# Editing a minibinder against a DUF371 protein

The target is a DUF371 domain-containing protein from Candidatus Thorarchaeota, and the binder is a helical minibinder of 66 residues.

Target sequence: MQRVQFNAYGHENVIGAHKTTVELTSEDHLTKQGTCIVGVCLDVTLNQLDSEIKKLALFSSTKIVLRMSVDGLTEEVTGTGSPGLTYTDSTGMVARTSTFECARTLMVNADKAASDLSREFVDRLKVNGAVIECELIYVTK

Starting design: QKRRLSKRELQELQKEYAGYARRYGPQLPSGFIRKIDDILEQAVIKGDAEAAKRALRELRRRIKAQ

The binder sits mainly on its second helix. There, Ser30 hydrogen-bonds to the target's Glu27, and Arg34 forms salt bridges with Glu23 and Glu27. Further along, the charges reverse: binder Asp37 pairs with target Arg96 and Arg104, and binder Glu41 with Arg96. Both acids also rest against the target's Phe100, as do the binder's Gln14, Tyr17 and Leu40.

All structures and binding changes here are computed, not measured. Each trial edits the best design so far, called the template, and is compared with it.

## Trial 1: Q14V and I33E

This pair gives a predicted loss of affinity. Valine is shorter than binder Gln14 and lacks the amide that bonds to the backbone of target Glu101, while I33E puts a charge in place of a hydrophobic side chain. The variant cannot be placed reliably on the target, and either edit could be responsible.

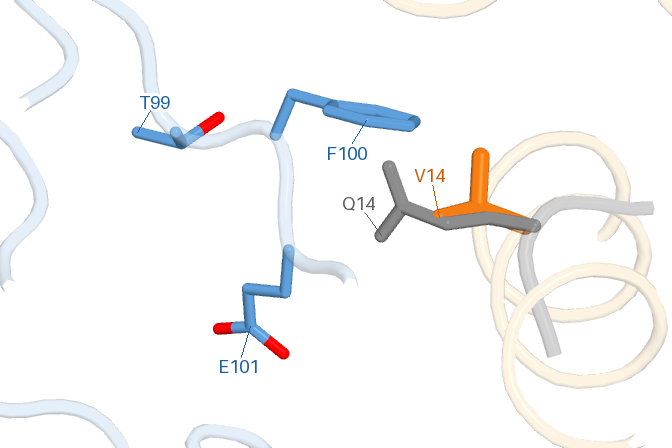
Q14V near target Phe100 and Glu101, with the old side chain gray, the new one orange and the target's residues blue. The close-ups each come from a single predicted structure, whose polar contacts are dashed; some don't hold up in repeat predictions, and the text doesn't count them.

## Trial 2: Q42T

With Q42T installed, the design is expected to be an inferior binder. Its Gln42 only grazes target Thr20, yet the variant has no dependable pose. That contact explains little, though threonine's branched side chain may suit the helix poorly.

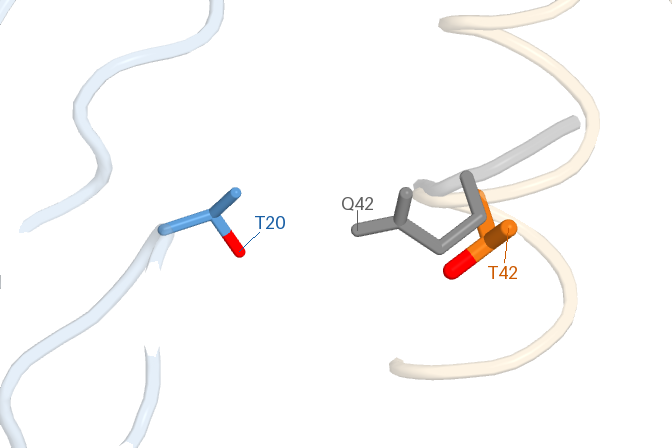
Q42T beside target Thr20.

## Trial 3: Y17I, S30H and E41M

Carrying these edits, the binder is predicted to bind far less readily. Methionine cannot reproduce binder Glu41's salt bridge to target Arg96 or its hydrogen bonds to Thr20 and Ser98. The other edits replace partners of target Phe100 and Glu27, so the blame cannot be assigned, and no clear pose emerges.

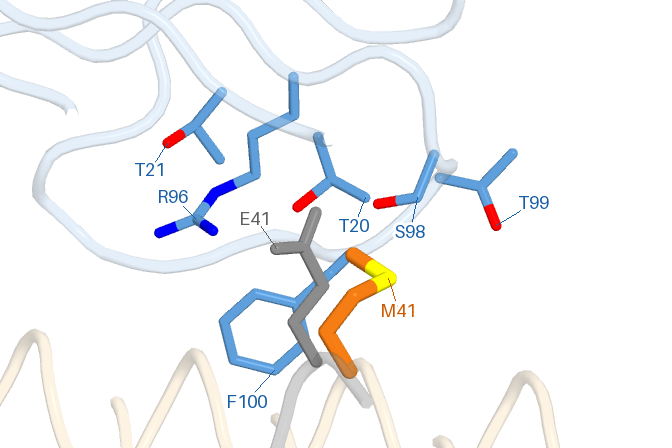
E41M laid onto the template's pose, near target Thr20, Arg96, Ser98 and Phe100.

## Trial 4: D37E

D37E brings a gain in predicted affinity and joins the template. Like the aspartate, binder Glu37 bridges target Arg96 and Arg104 and lies against Phe100 and Cys102, although neither it nor binder Arg34 now packs against Arg104. The extra methylene may let the same charge reach its partners more comfortably.

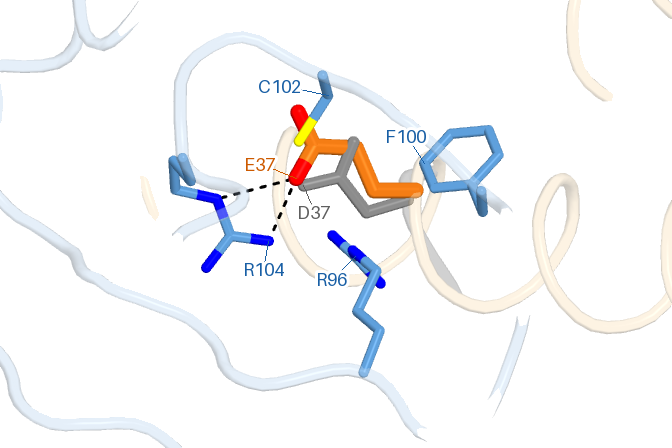
D37E among target Arg96, Phe100, Cys102 and Arg104.

## Trial 5: L28N

With L28N in place, the model expects a far poorer binder, with no settled pose. Leu28 lies in a binder loop and has no lasting contact with the target, so the contacts do not explain the loss.

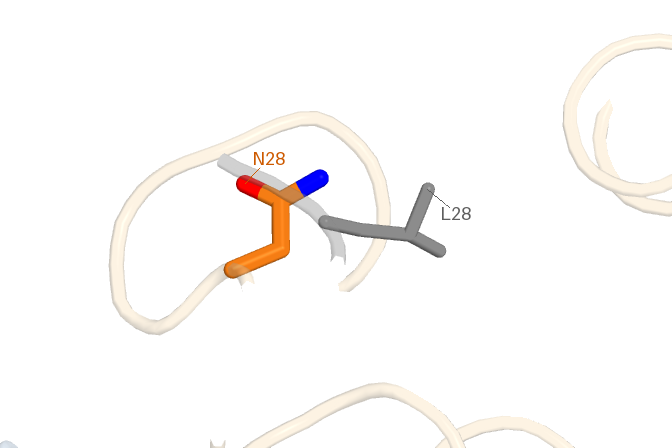
L28N laid onto the template's pose, with no target residue close enough to draw.

## Trial 6: I45A

After I45A, the binder is predicted to engage much less readily. Its Ile45 leans on target Ser98, a contact alanine does not keep, and the template's hydrogen bond from binder Gln42 to target Thr20 also disappears. Bulk here probably helps seat this end of the helix.

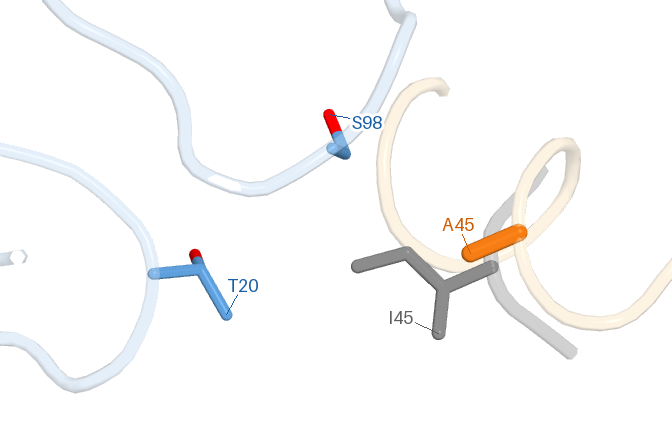
I45A near target Thr20 and Ser98.

## Trial 7: E41Q

E41Q lowers predicted affinity. Binder Gln41 still hydrogen-bonds to target Thr20 and Ser98 and touches Phe100, but the salt bridge to Arg96 becomes a hydrogen bond. Since the shape hardly changes, the missing charge is the likely cause.

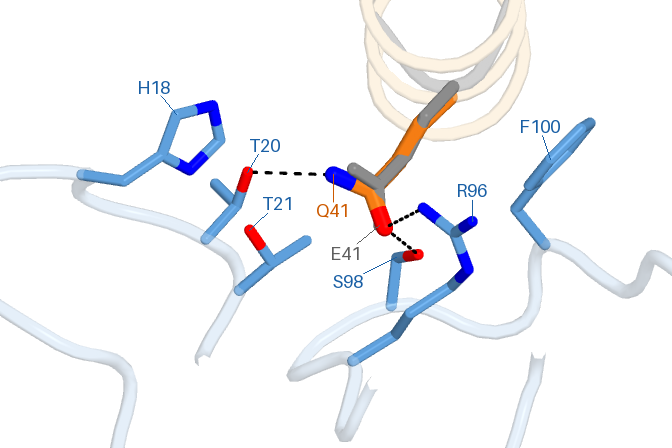
E41Q among target Thr20, Arg96, Ser98 and Phe100.

## Trial 8: Q14F, E37R and L40N

These edits make a far inferior binder in the model, which cannot place it with confidence. E37R aims a positive charge at target Arg96 and Arg104, L40N makes a hydrophobic partner of target Phe100 polar, and Q14F removes a hydrogen-bonding amide. Repulsion is plausible, but is not tested alone.

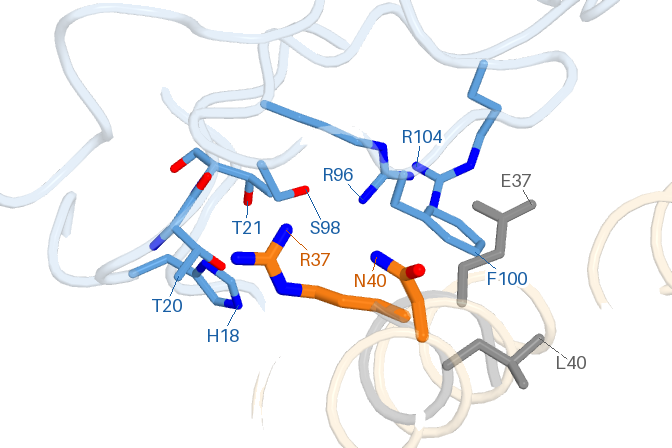
E37R and L40N laid onto the template's pose, near target Arg96, Phe100 and Arg104.

## Trial 9: Q14Y, L28N and K53Y

The binder is now predicted to bind more readily, and all three edits carry forward. Its Tyr14 rests on target Cys102, giving up glutamine's contacts with Phe100 and Glu101. Binder Leu10 and Val44 now meet Phe100, while Gln42 loses its bond to target Thr20.

Binder Asn28 only brushes target Glu27 and His29, and Tyr53 makes no consistent contact. The repacking may drive the gain, but no single edit can be credited. L28N was very costly alone, so context evidently matters.

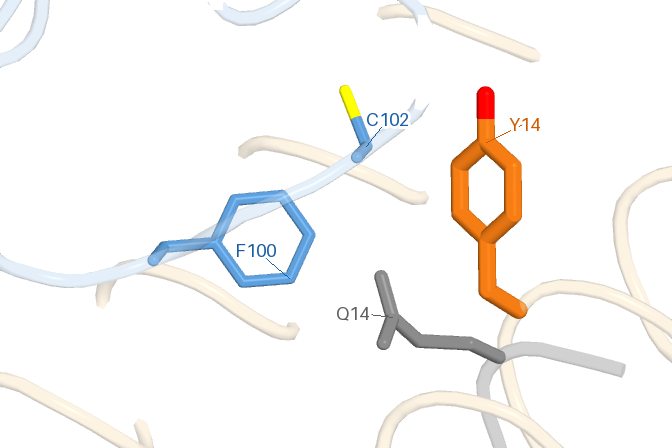
Q14Y near target Phe100 and Cys102, with the old binder laid onto the new pose.

## Trial 10: R34Q and V44M

This variant shows a large loss of computed affinity. Binder Gln34 merely skims target Glu23 and Arg104, where arginine had bridged Glu23 and Glu27. Binder Met44 keeps target Phe100 and adds Thr99, but Glu41 loses its bond to target Thr20. The lost salt bridges are a likely cause, though methionine may contribute.

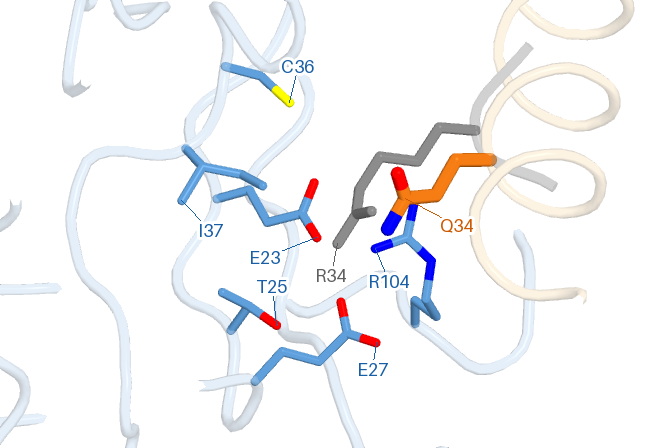
R34Q near target Glu23, Glu27 and Arg104.

## Trial 11: G31Y

With G31Y installed, the binder is predicted to be about equivalent, and the template keeps glycine. Binder Gly31 has no steady partner and the tyrosine only just reaches target Gln33, suggesting room for a ring but little for it to grip.

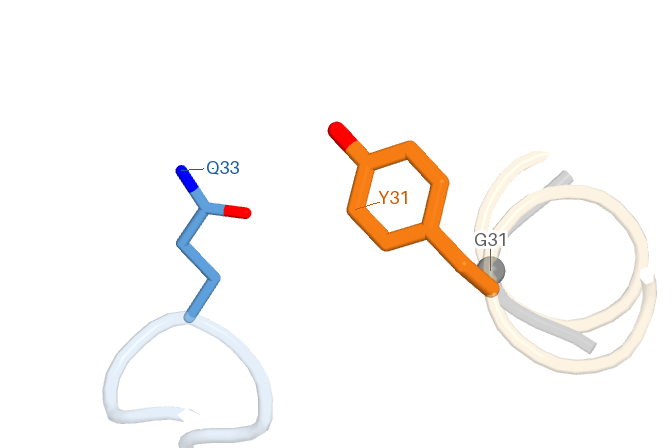
G31Y beside target Gln33.

## Trial 12: R34W, E37Y and E41S

So edited, the binder is expected to bind far less readily, and its pose is uncertain. The side chains that paired with target Glu23, Glu27, Arg96 and Arg104 all become neutral, and added aromatic bulk apparently cannot compensate.

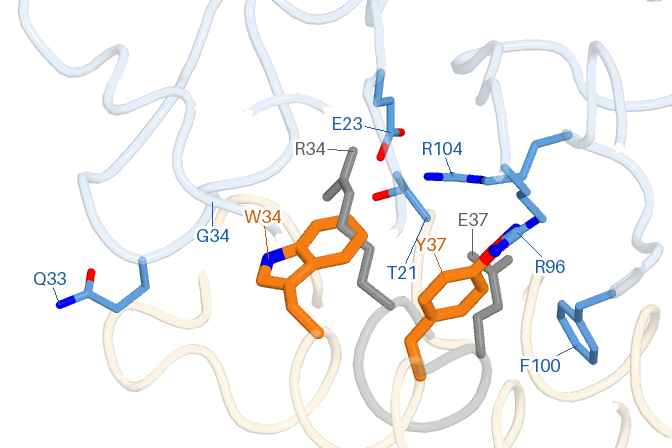
R34W and E37Y near target Glu23, Arg96, Phe100 and Arg104.

## Trial 13: S30K

S30K causes a steep drop in predicted affinity. Binder Lys30 replaces serine's hydrogen bond to target Glu27 with packing and a salt bridge, which sounds favorable. However, binder Glu37 loses contact with target Cys102. The longer side chain may shift the helix, though the contacts hardly account for so large a loss.

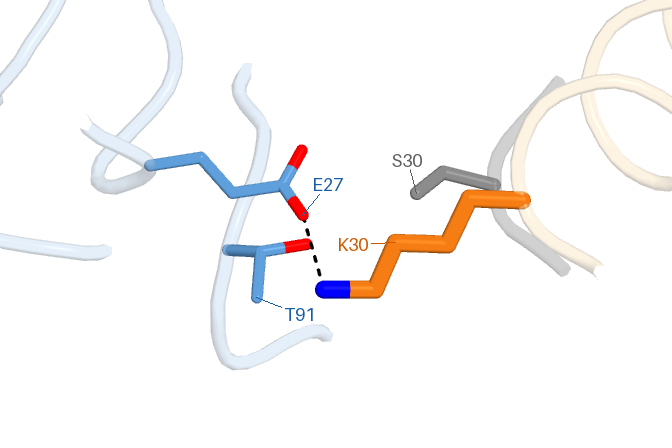
S30K near target Glu27 and Thr91.

## Trial 14: E41A

With E41A, the modelled binder is far inferior and has no reliable pose. Alanine can make none of glutamate's polar links to target Thr20, Arg96 and Ser98. Glutamine cost less on an earlier template, suggesting that hydrogen bonds and packing matter here alongside charge.

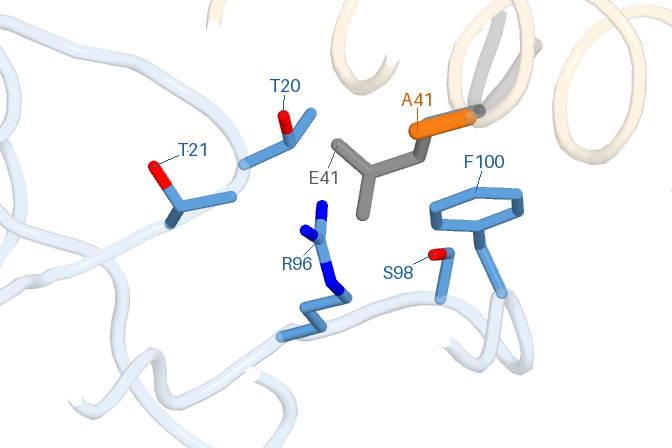
E41A near target Thr20, Arg96, Ser98 and Phe100.

## Trial 15: Y14F and R34E

Bearing this pair, the binder is predicted to attach much less readily, with no clear placement. R34E presents an acid to target Glu23 and Glu27, probably turning attraction into repulsion. Y14F removes the hydroxyl from the ring beside target Cys102, and its share is unknown.

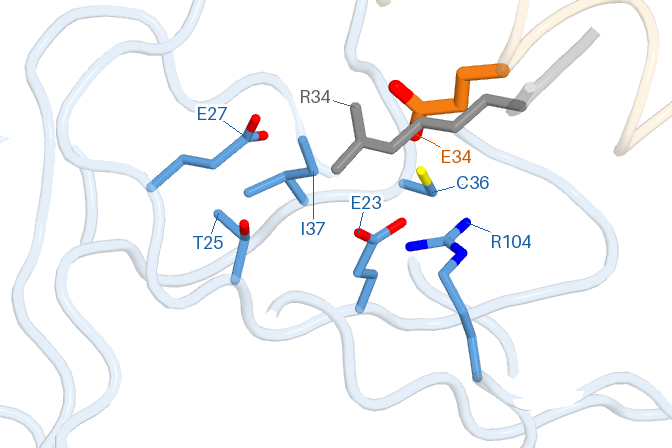
R34E laid onto the template's pose, near target Glu23, Glu27 and Arg104.

## Trial 16: E37Q

E37Q sharply reduces predicted affinity and leaves the pose unresolved. Glutamine matches binder Glu37 in length but cannot form salt bridges with target Arg96 and Arg104, which points to a need for negative charge.

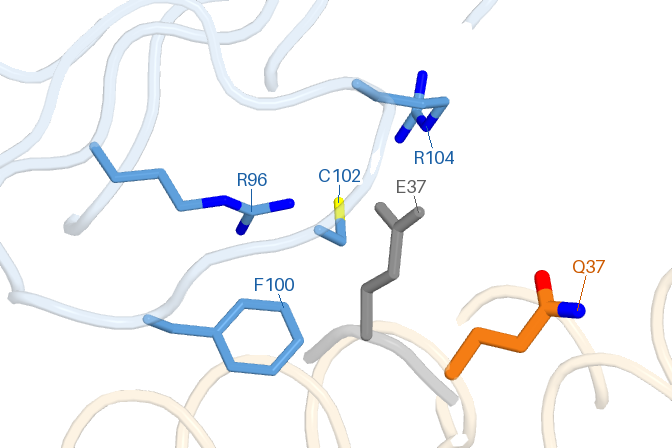
E37Q laid onto the template's pose, near target Arg96 and Arg104.

## Trial 17: G25A and K46N

With both installed, the design is predicted to be a superior binder and becomes the template. Neither binder position holds a steady target contact before or after, so the contacts offer no explanation. Alanine might stiffen its loop, but the edits are not tested separately.

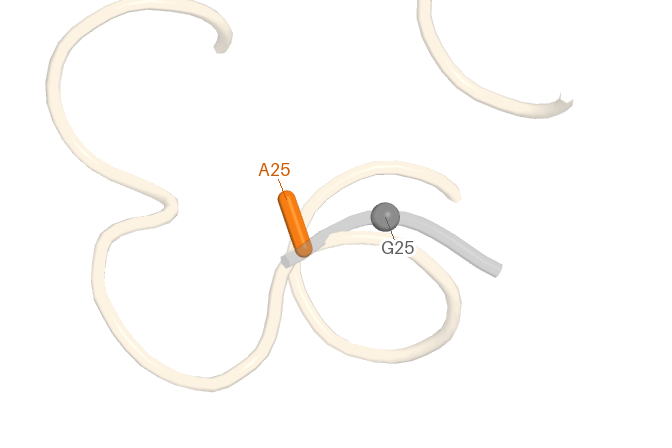
G25A, with no target residue close enough to draw.

## Trial 18: Y14F, R34M and E41D

This binder is expected to bind far less readily. Its Phe14 loses touch with target Cys102, and Met34 lies against target Arg104 without arginine's salt bridges. The shorter Asp41 still reaches target Arg96, Ser98 and Phe100 but misses Thr20, and binder Ser30 loses its bond to target Glu27. Any of these losses could contribute.

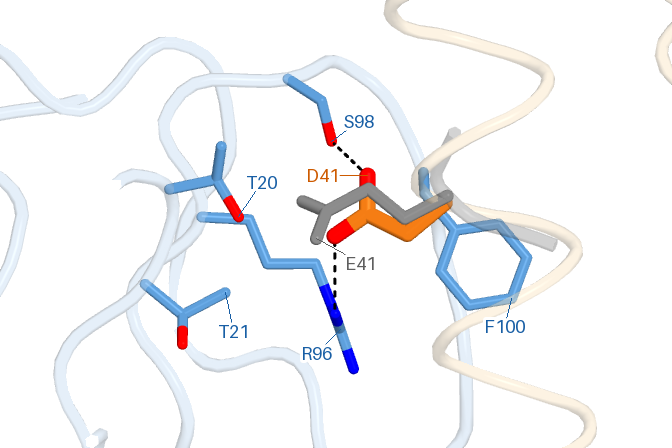
E41D among target Thr20, Arg96, Ser98 and Phe100.

## The final design: Q14Y, G25A, L28N, D37E, K46N and K53Y

The best design is the template from trial 17. It is predicted to bind far better than the start, and its interface is modelled with confidence.

Final sequence: QKRRLSKRELQELYKEYAGYARRYAPQNPSGFIRKIEDILEQAVINGDAEAAYRALRELRRRIKAQ

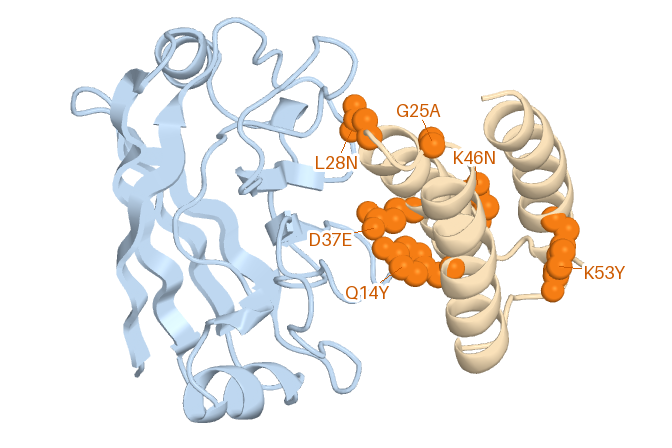
The final complex, with the target pale blue, the binder pale orange and side chains that differ from the start as orange spheres.

## What this target wants

The predictions favor a helix whose charges complement the target's: arginine at binder position 34 for target Glu23 and Glu27, glutamate at 37 for Arg96 and Arg104, and glutamate at 41 for Arg96, Thr20 and Ser98. Hydrogen bonds from binder Ser30 to target Glu27 and binder Asp38 to target His18 accompany them.

They also favor hydrophobic cover for target Phe100, supplied by binder Leu10, Leu40 and Val44, with Tyr14 against target Cys102 and a bulky Ile45 against target Ser98.

The predictions argue against neutralizing binder positions 37 or 41, shrinking 45 to alanine, or placing lysine at 30 or threonine at 42. Replacing Arg34 also looks costly, though it is only tried alongside other edits. Finally, positions without steady target contact can move predicted binding either way, so they should not be treated as free to change.